Side-chain substitutions in a minibinder against Acidianus Rpo8

The binder covered a surface made of β-strands and their adjoining loops on Rpo8, a subunit of the DNA-directed RNA polymerase of Acidianus. The structures and binding effects described here came from computation and were not measured.

Target sequence: MQSNTTEFKEDGIVNSIEAGALRDLYIVKINTDNINISLDVTRQINIFNKDEKVTIIISRTRPNFTDNDFCGQGYIVTEKKSDHGYVTIISLYGLIVRIESQQSFINKYGFNIMDHVYFCAIKS

Starting binder, 81 residues: EEEEEEEEEELEEVVIVAFLQILEMIEELEKEGFPPKDIRKELEEELERAESPKSILYAIQKFFQKLFDKYPEAVKKIFFN

Predicted starting complex, target first:
């Protein structure tokens, strides 16, 4: 098992906030240099604004955050190879994080399927 | 059609994990004195009618929204902790 010193931390931009399939459910699209993220949020926890800079942290250890930040905990459910790279799925109590990357996200950053992780978007 | 079957198989794994997480949230809410029994009944009824992994996932997400509306601070502690 890889040590806890390996985690994902990159600055990103909120590219869009789109209506989801359910009332008051939104899809927040966030881009970093290495990954593209689609995040399900409900209206009650949507702290995002389009074009806002955020720091994305995905870690097995709980990061520091404030009430202005988004953080959720959950599990890395699966990773699937596609024609366009890899898609890694995290479930935050049913709110889905979809991570698109050119290389396997779990292998590159030292995660395992069903790791318990924190997904955070920290406002600077 | 083959792509739809692959998406449903992928969603089955996600739904199982999401459902287990919601059960965990229910357990934590009950320990804190916030029993969500009416909302649980609504979830159970939606699950009985669900015909696909996608519809099950949406039922779970609706349940999460209702829990958050009813017990916002307790759900925040569980979700953000």
């Amino acid at each position: 098992m890889q040590s806890n010193t390996t985690e994902f931390k990159e600055d990103g931009i909120v590219n869009s906030i789109e209506a989801g399939a359910l009332r008051d459910l939104y899809i927040v699209k966030i881009n970093t240099d290495n990954i593209n993220i689609s995040l399900d949020v409900t209206r009650q926890i949507n702290i995002f604004n389009k074009d806002e800079k955020v720091t994305i942290i995905i870690s097995r250890t709980r990061p520091n955050f404030t009430d202005n930040d988004f953080c959720g905990q959950g599990y890395i459910v699966t990773e699937k190879k596609s024609d366009h790279g890899y898609v890694t799925i995290i479930s935050l109590y049913g709110l889905i994080v979809r991570i698109e990357s050119q290389q396997s996200f779990i292998n590159k950053y030292g995660f395992n399927i069903m790791d318990h992780v924190y997904f955070c978007a920290i406002k600077s | 059609e083959e792509e739809e079957e692959e998406e449903e198989e992928e969603l089955e794994e996600v739904v199982i994990v999401a459902f287990l997480q919601i059960l965990e949230m229910i357990e934590e809410l009950e320990k804190e004195g916030f029993p969500p029994k009416d909302i649980r009944k609504e979830l159970e009824e939606e699950l009985e009618r669900a015909e696909s992994p996608k519809s099950i996932l949406y039922a779970i997400q609706k349940f999460f929204q209702k829990l958050f509306d009813k017990y916002p601070e307790a759900v925040k502690k569980i979700f953000f902790n």

Binder helix 1 lay across target Tyr75, Val77 and Ile96, helix 3 ran past target Asp40 and Thr42, and helix 4 met target Phe70 to Gln73. Each step altered the incumbent, the best design so far, and was compared with it. Substituted residues always belong to the binder.

Step 1 put threonine in place of Glu13, valine in place of Leu57, methionine in place of Phe68 and leucine in place of Asp69. Predicted binding was about the same, and the incumbent stayed. Hydrogen bonds to target Thr78 and Gln44 disappeared from positions 13 and 69, suggesting that neither was essential. Methionine took over the ring's packing against target Gln44 and Ile45.

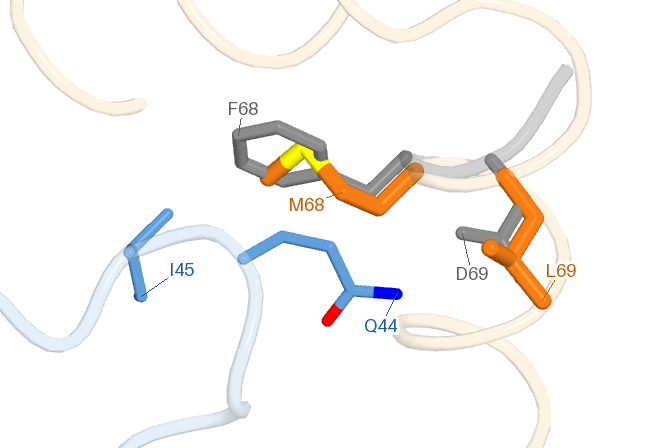
Methionine in place of Phe68 and leucine in place of Asp69 near target Gln44 and Ile45, with old side chains gray, new ones orange and target residues blue. Throughout, dashed lines are the polar contacts of just the one model drawn; a bond that most other predictions lack is treated as absent in the text.

Step 2 introduced isoleucine in place of Val14 and glutamate in place of Phe80. The result was a better predicted binder and became the incumbent. Ile14 still packed against target Ile89 and Ile96, though no longer Val77. Glu80 kept the contact with target Phe65 and added a backbone hydrogen bond to target Arg62, while binder Phe79 took over target Cys71. An acid may suit the neighborhood of that arginine, but neither substitution was tested alone.

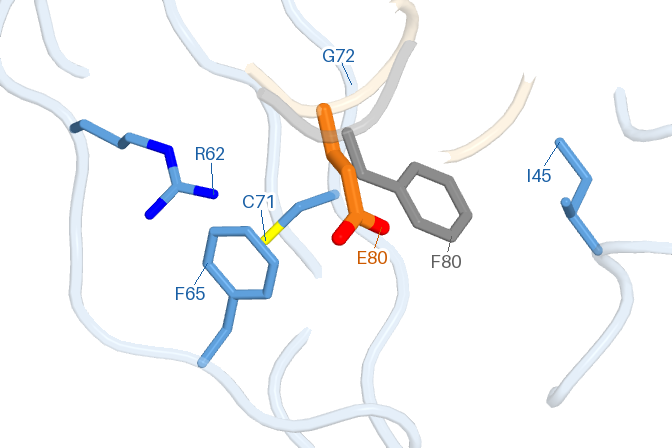
Glutamate in place of Phe80, with target Arg62, Phe65 and Cys71.

With tyrosine in place of Ala18 and lysine in place of Glu80, step 3 gave a much poorer predicted binder. The alanine had only grazed target Ser91 and Gly94. Tyrosine pressed against both and Ile96, possibly crowding helix 1, as binder Ile22 lost its contact with target Tyr93. Lys80 also lacked the backbone bond to target Arg62.

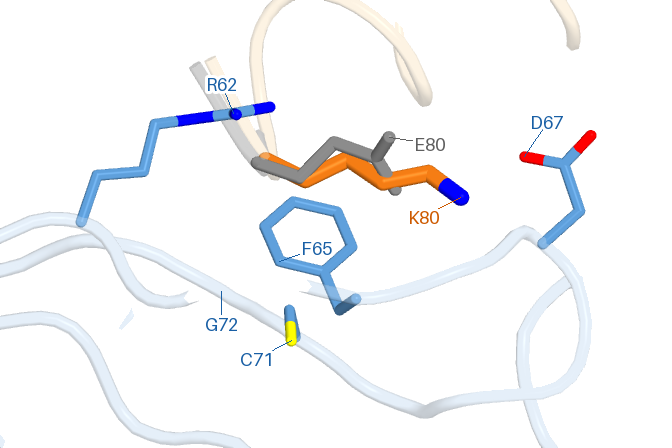
Lysine in place of Glu80, with target Arg62, Phe65 and Asp67.

Step 4 combined serine in place of Glu1, glutamine in place of Tyr58, isoleucine in place of Gln65 and leucine in place of Phe68. This design was predicted to bind more tightly and became the incumbent. On helix 3, Ile65 traded hydrogen bonds to the backbone of target Arg23 and Asp24 for packing against Asp24, and kept Thr42. Leu68 preserved the contacts with target Gln44 and Ile45, position 58 shifted from target Ala21 to Leu22, and Ser1 made no steady contact. Aliphatic packing may suit this patch, although a new salt bridge between binder Glu13 and target Lys80 could also have contributed.

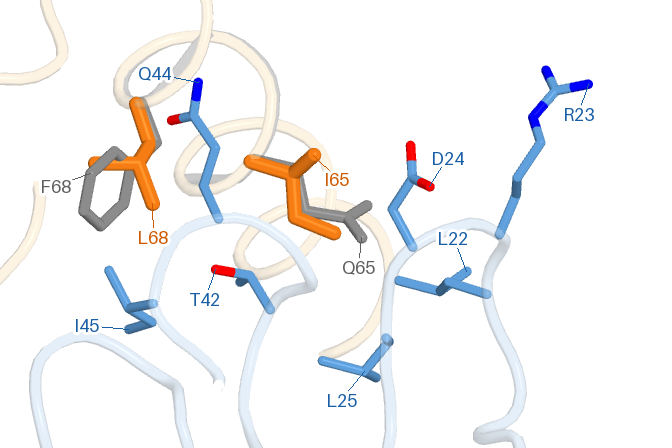
Isoleucine in place of Gln65 and leucine in place of Phe68, with target Asp24, Thr42, Gln44 and Ile45.

Glutamate in place of Gln21 and aspartate in place of Glu24, in step 5, left predicted binding essentially unchanged, and neither was kept. Glutamate, shaped like glutamine, retained the packing on target Tyr75, Ser91 and Tyr93 but lost the hydrogen bond to the Ser91 backbone. Asp24 gained one to target Tyr93, perhaps compensating.

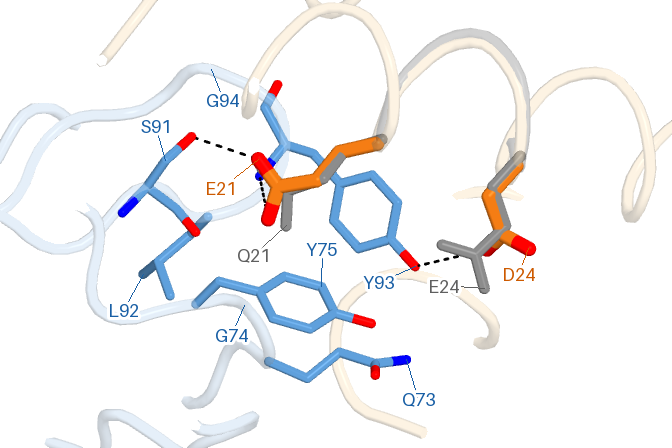
Glutamate in place of Gln21 and aspartate in place of Glu24, with target Tyr75, Ser91 and Tyr93.

Step 6 tried aspartate in place of Glu10, tryptophan in place of Gln58, arginine in place of Ile60 and leucine in place of Phe79. The predicted effect was strongly negative. Phe79 had filled a largely hydrophobic pocket lined by target Ile45, Phe70, Cys71, Gly72, Leu92, Tyr93 and Leu95, of which leucine reached only Gly72 and Leu92. Arg60 formed a salt bridge with target Asp40, but binder Gln61 lost its bond to the target Gly94 backbone. Position 10 exchanged target Arg98 for Lys80, and Trp58 hardly met target Leu22. The underfilled pocket was one plausible cause.

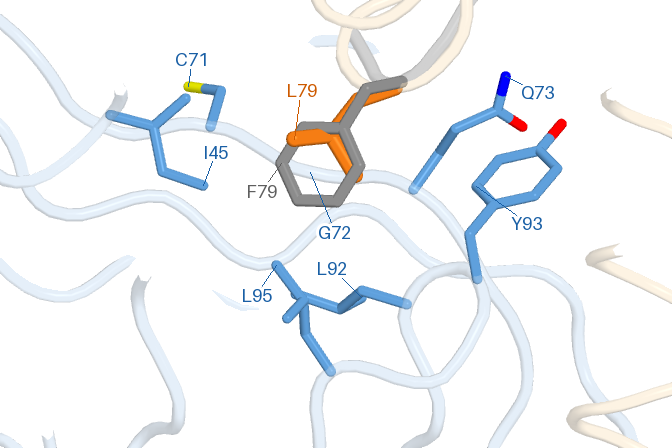
Leucine in place of Phe79, with target Ile45, Gly72, Leu92 and Leu95.

In step 7, histidine in place of Ala18 and arginine in place of Glu24 made a poorer predicted binder. His18 hydrogen-bonded to target Ser91 and the Tyr93 backbone, but binder Gln21 lost its packing on Ser91, and Arg24 found no steady partner. As with tyrosine, a larger residue at position 18 may have disturbed its neighbors' fit.

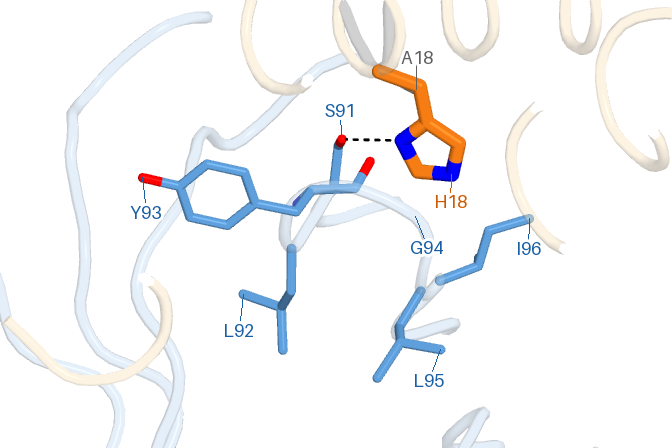
Histidine in place of Ala18, with target Ser91, Tyr93 and Gly94.

Step 8, methionine in place of Glu2 and leucine in place of Glu6, had a neutral predicted effect and was not retained. Neither glutamate had held a steady contact. Leu6 reached target Ile89 and Met2 brushed target Glu100, while salt bridges along helix 1 rearranged without evident benefit.

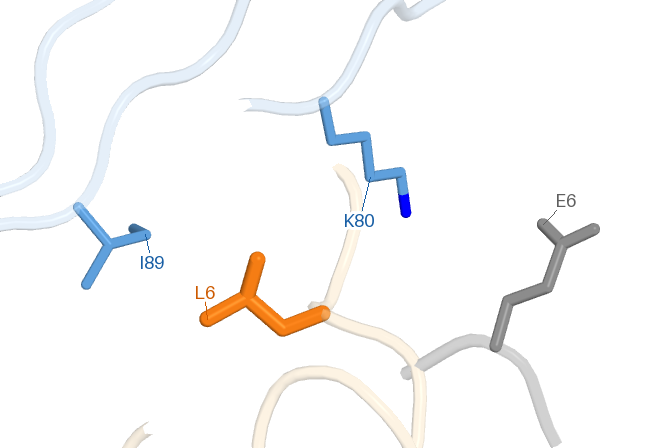
Leucine in place of Glu6 near target Lys80 and Ile89, with the old binder laid onto the new pose.

Step 9 paired methionine in place of Glu2 with phenylalanine in place of Glu3. Predicted binding hardly moved, so the incumbent stood. Both positions lacked steady target contacts before and after, leaving the added hydrophobic surface without a partner.

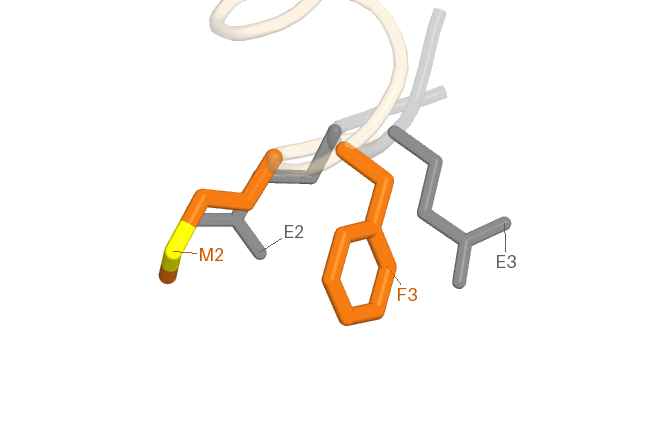
Methionine in place of Glu2 and phenylalanine in place of Glu3, with no target residue close enough to draw.

Step 10 placed threonine in place of both Gln21 and Gln58, and histidine in place of both Ile60 and Phe79. The design was predicted to bind far more weakly. The short Thr21 lost all of glutamine's hydrogen bonds to target Ser91 and Tyr93. The polar His79 bonded to the target Cys71 backbone but gave up Ile45, Leu92, Tyr93 and Leu95. Either loss could have been costly. Thr58 still met target Leu22, and His60 made no steady contact.

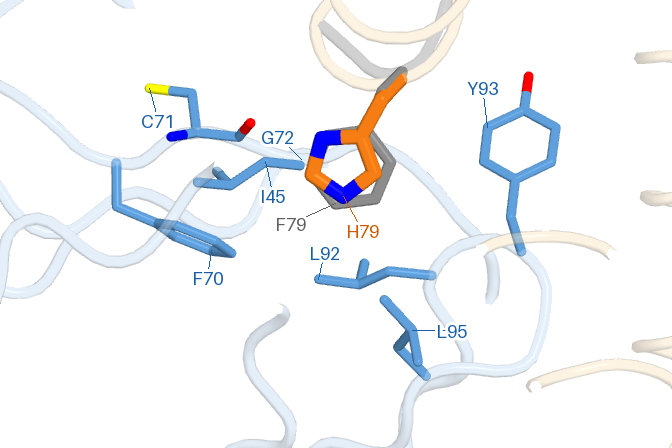
Histidine in place of Phe79, with target Ile45, Phe70, Cys71 and Leu95.

For methionine in place of Glu2 and leucine in place of Phe64, in step 11, the predicted effect was negligible, and the incumbent remained. Met2 again had no steady partner. Leu64 kept target Leu95 but lost Thr42 and Tyr93. Binder Leu68 picked up Thr42, which may have made the ring dispensable.

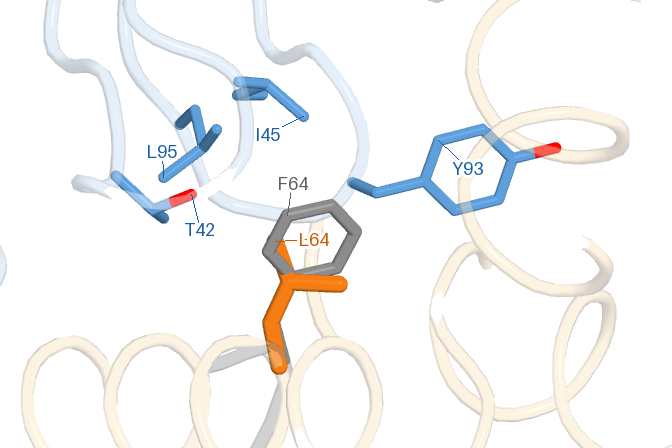
Leucine in place of Phe64, with target Thr42, Tyr93 and Leu95.

Step 12 brought valine in place of Ile14, tyrosine in place of both Gln21 and Phe64, and arginine in place of Lys76. It yielded a far poorer predicted binder. Tyr21 hydrogen-bonded to target Gln73 and His116, abandoning the bonds to Ser91 and Tyr93, which again hinted that these mattered. Val14 lost target Ile89 and Tyr64 lost target Tyr93, whereas Arg76 gained a bond to the target Asp67 backbone.

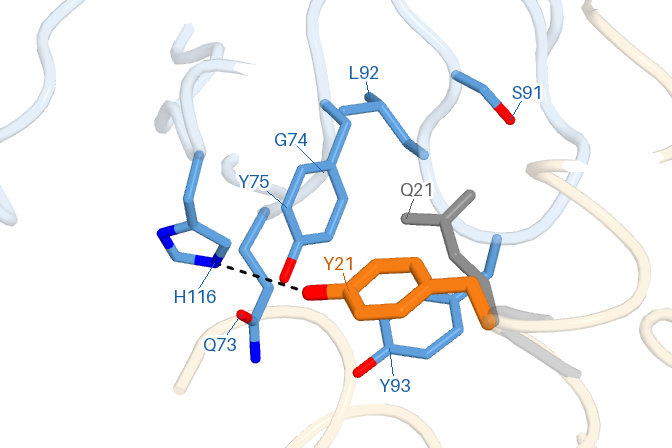
Tyrosine in place of Gln21, with target Gln73, Ser91, Tyr93 and His116.

Step 13 used leucine in place of Ile22, tryptophan in place of both Phe64 and Phe79, and alanine in place of Ile78. The predicted effect was negative. Packing on target Tyr93 faded at position 22 and vanished at 78. Trp79 kept most pocket contacts, but neither tryptophan packed on target Leu95, and Trp64 also lost target Thr42. The larger rings may have fitted poorly together.

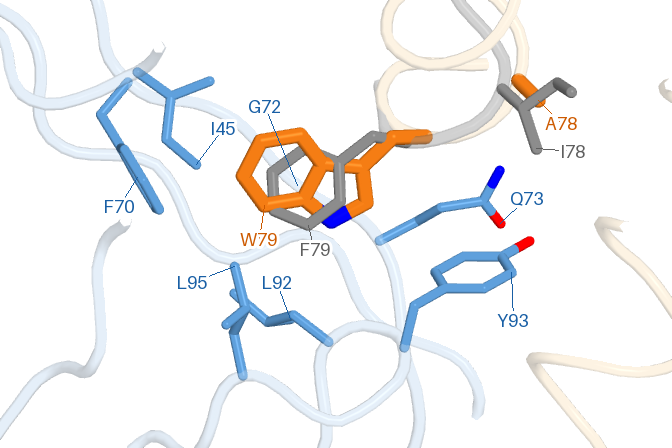
Tryptophan in place of Phe79 and alanine in place of Ile78, with target Phe70, Tyr93 and Leu95.

Leucine in place of Glu6 and methionine in place of Phe79, in step 14, gave a comparable predicted binder that was not carried forward. Leu6 again met target Ile89. Met79 lost much of the pocket lining but, unlike leucine, reached both target Ile45 and Phe70. A flexible nonpolar chain apparently sufficed.

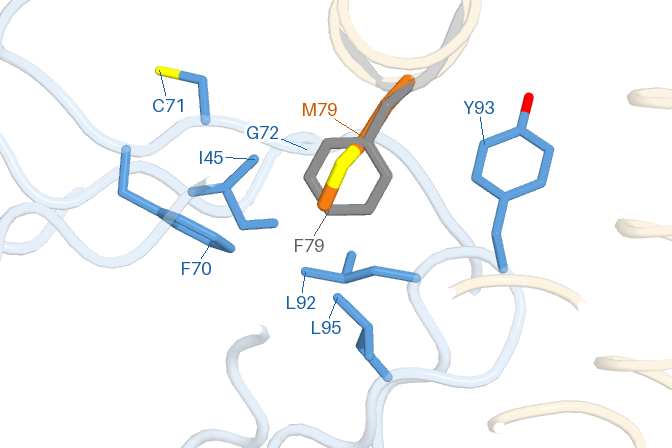
Methionine in place of Phe79, with target Ile45, Phe70 and Gly72.

Step 15 tested glutamine in place of Glu13, asparagine in place of Gln61, valine in place of Leu68 and arginine in place of Glu80. Predicted binding stayed level, and the incumbent was kept. The first three gave up, respectively, polar bonds to target Thr78 and Lys80, a hydrogen bond to target Asp40, and packing on target Ile45. Arg80 kept the backbone bond to target Arg62 and added a salt bridge with target Asp67, possibly offsetting those losses. Position 80 therefore did not seem to require an acid.

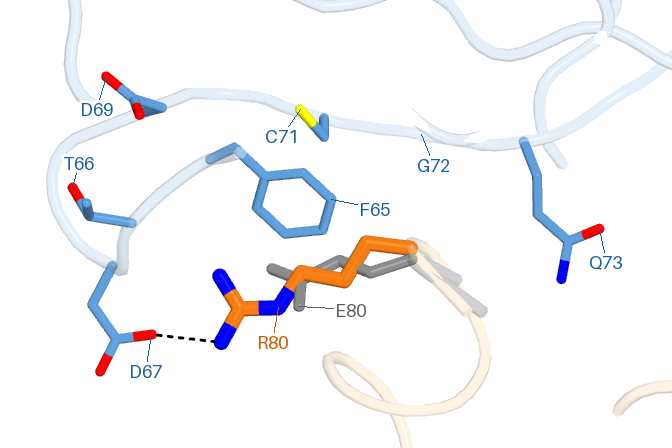
Arginine in place of Glu80, with target Phe65, Asp67 and Cys71.

In step 16, methionine in place of both Glu2 and Phe79 produced no clear predicted change and was set aside. Met79 again packed on target Ile45, Phe70 and Gly72. Because Met2 made no steady contact, this was cleaner evidence that the pocket tolerated methionine.

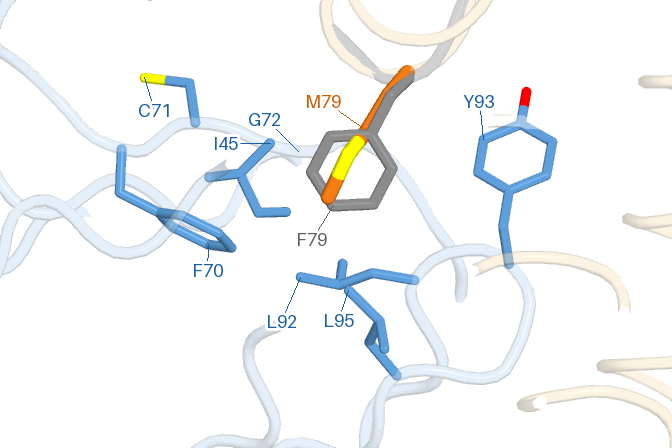
Methionine in place of Phe79, with target Ile45, Phe70 and Leu92.

Step 17 combined aspartate in place of Lys62, tyrosine in place of Phe64, leucine in place of Phe79 and proline in place of Glu80. The variant was predicted to bind much more weakly. Leu79 touched only target Tyr93 and lost the backbone pairing with target Gln73. Pro80 packed broadly but lost the bond to target Arg62, and its rigid ring may have distorted the binder's tail. Asp62 loosened the contact with target Leu22, and Tyr64 again missed target Tyr93.

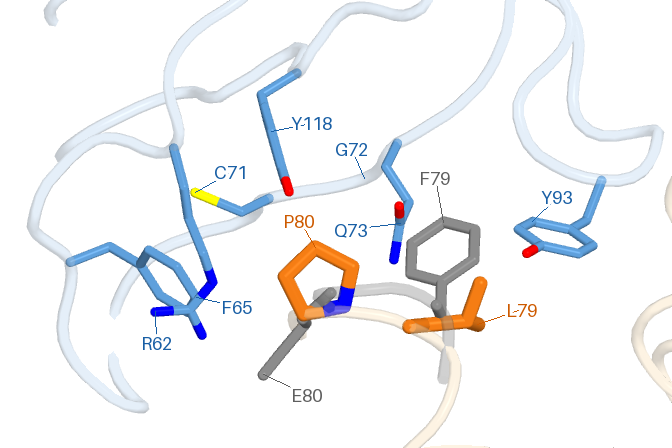
Leucine in place of Phe79 and proline in place of Glu80, with target Arg62, Gln73 and Tyr93.

Step 18 introduced methionine in place of Ile14, aspartate in place of Met25, and tyrosine in place of both Leu57 and Phe79. The predicted effect was sharply negative. The contacts explained little: positions 14, 25 and 79 kept their partners, and Tyr57 added a bond to the target Gly94 backbone, although some packing was lost elsewhere. Burying a hydroxyl in the pocket, or setting a charge against target Tyr93, may have carried a cost.

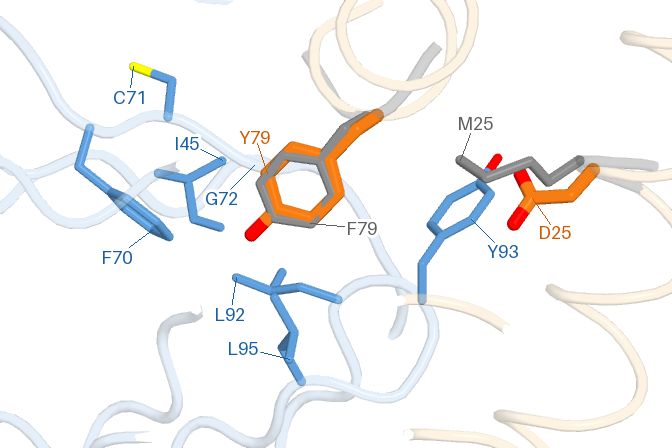
Tyrosine in place of Phe79 and aspartate in place of Met25, with target Phe70, Leu92 and Tyr93.

With glutamate in place of Leu20 and isoleucine in place of Phe34, step 19 was predicted to bind about as well as the incumbent, which stayed. Neither position had a steady target contact before or after.

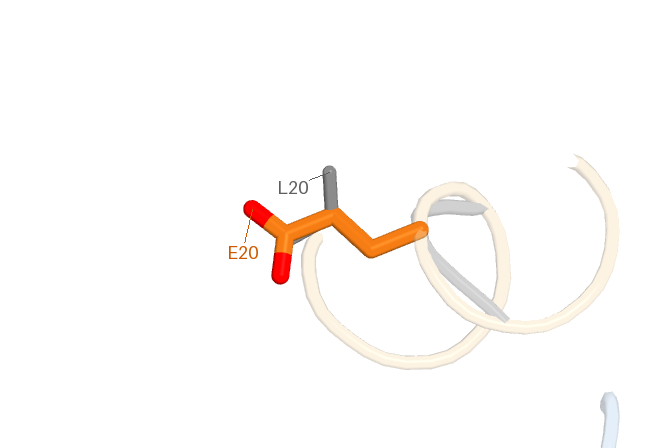
Glutamate in place of Leu20, with no target residue close enough to draw.

The best design was that of step 4, carrying Ser1, Ile14, Gln58, Ile65, Leu68 and Glu80. It was a far better predicted binder than the start, with a confidently modelled interface.

Final binder: SEEEEEEEEELEEIVIVAFLQILEMIEELEKEGFPPKDIRKELEEELERAESPKSILQAIQKFFIKLLDKYPEAVKKIFEN

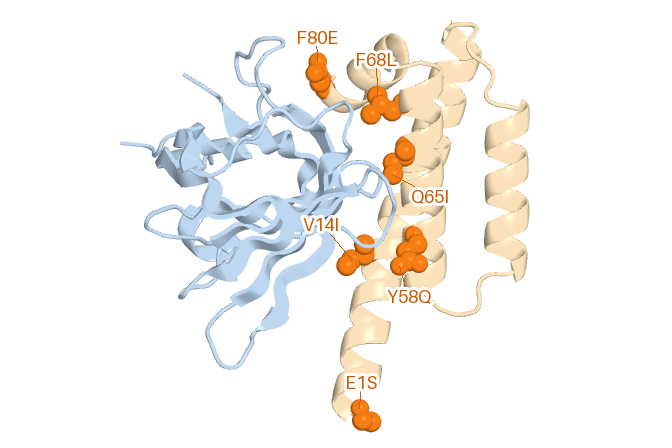
The whole final complex, with the target pale blue, the binder pale orange and side chains that differ from the start as orange spheres.

Taken together, the predictions favored a binder wrapped around target Tyr93 and its neighbors. Binder position 79 suited phenylalanine or methionine in the pocket by target Ile45 and Phe70, with its backbone paired to target Gln73. Position 21 suited glutamine or glutamate, hydrogen-bonded to target Ser91 and Tyr93. Nonpolar side chains served at 22, 25 and 78 against target Tyr93, at 64 against target Leu95, at 14 against target Ile89 and Ile96, and at 65 and 68 over target Thr42 to Ile45. Position 80 accepted glutamate or arginine, and hydrophobic additions near the N-terminus brought no predicted gain.

The predictions argued against enlarging binder Ala18, and against threonine or tyrosine at 21, tyrosine or tryptophan at 64, leucine, histidine, tyrosine or tryptophan at 79, and lysine or proline at 80. Each of these was tried alongside other substitutions, so its individual cost remained an inference.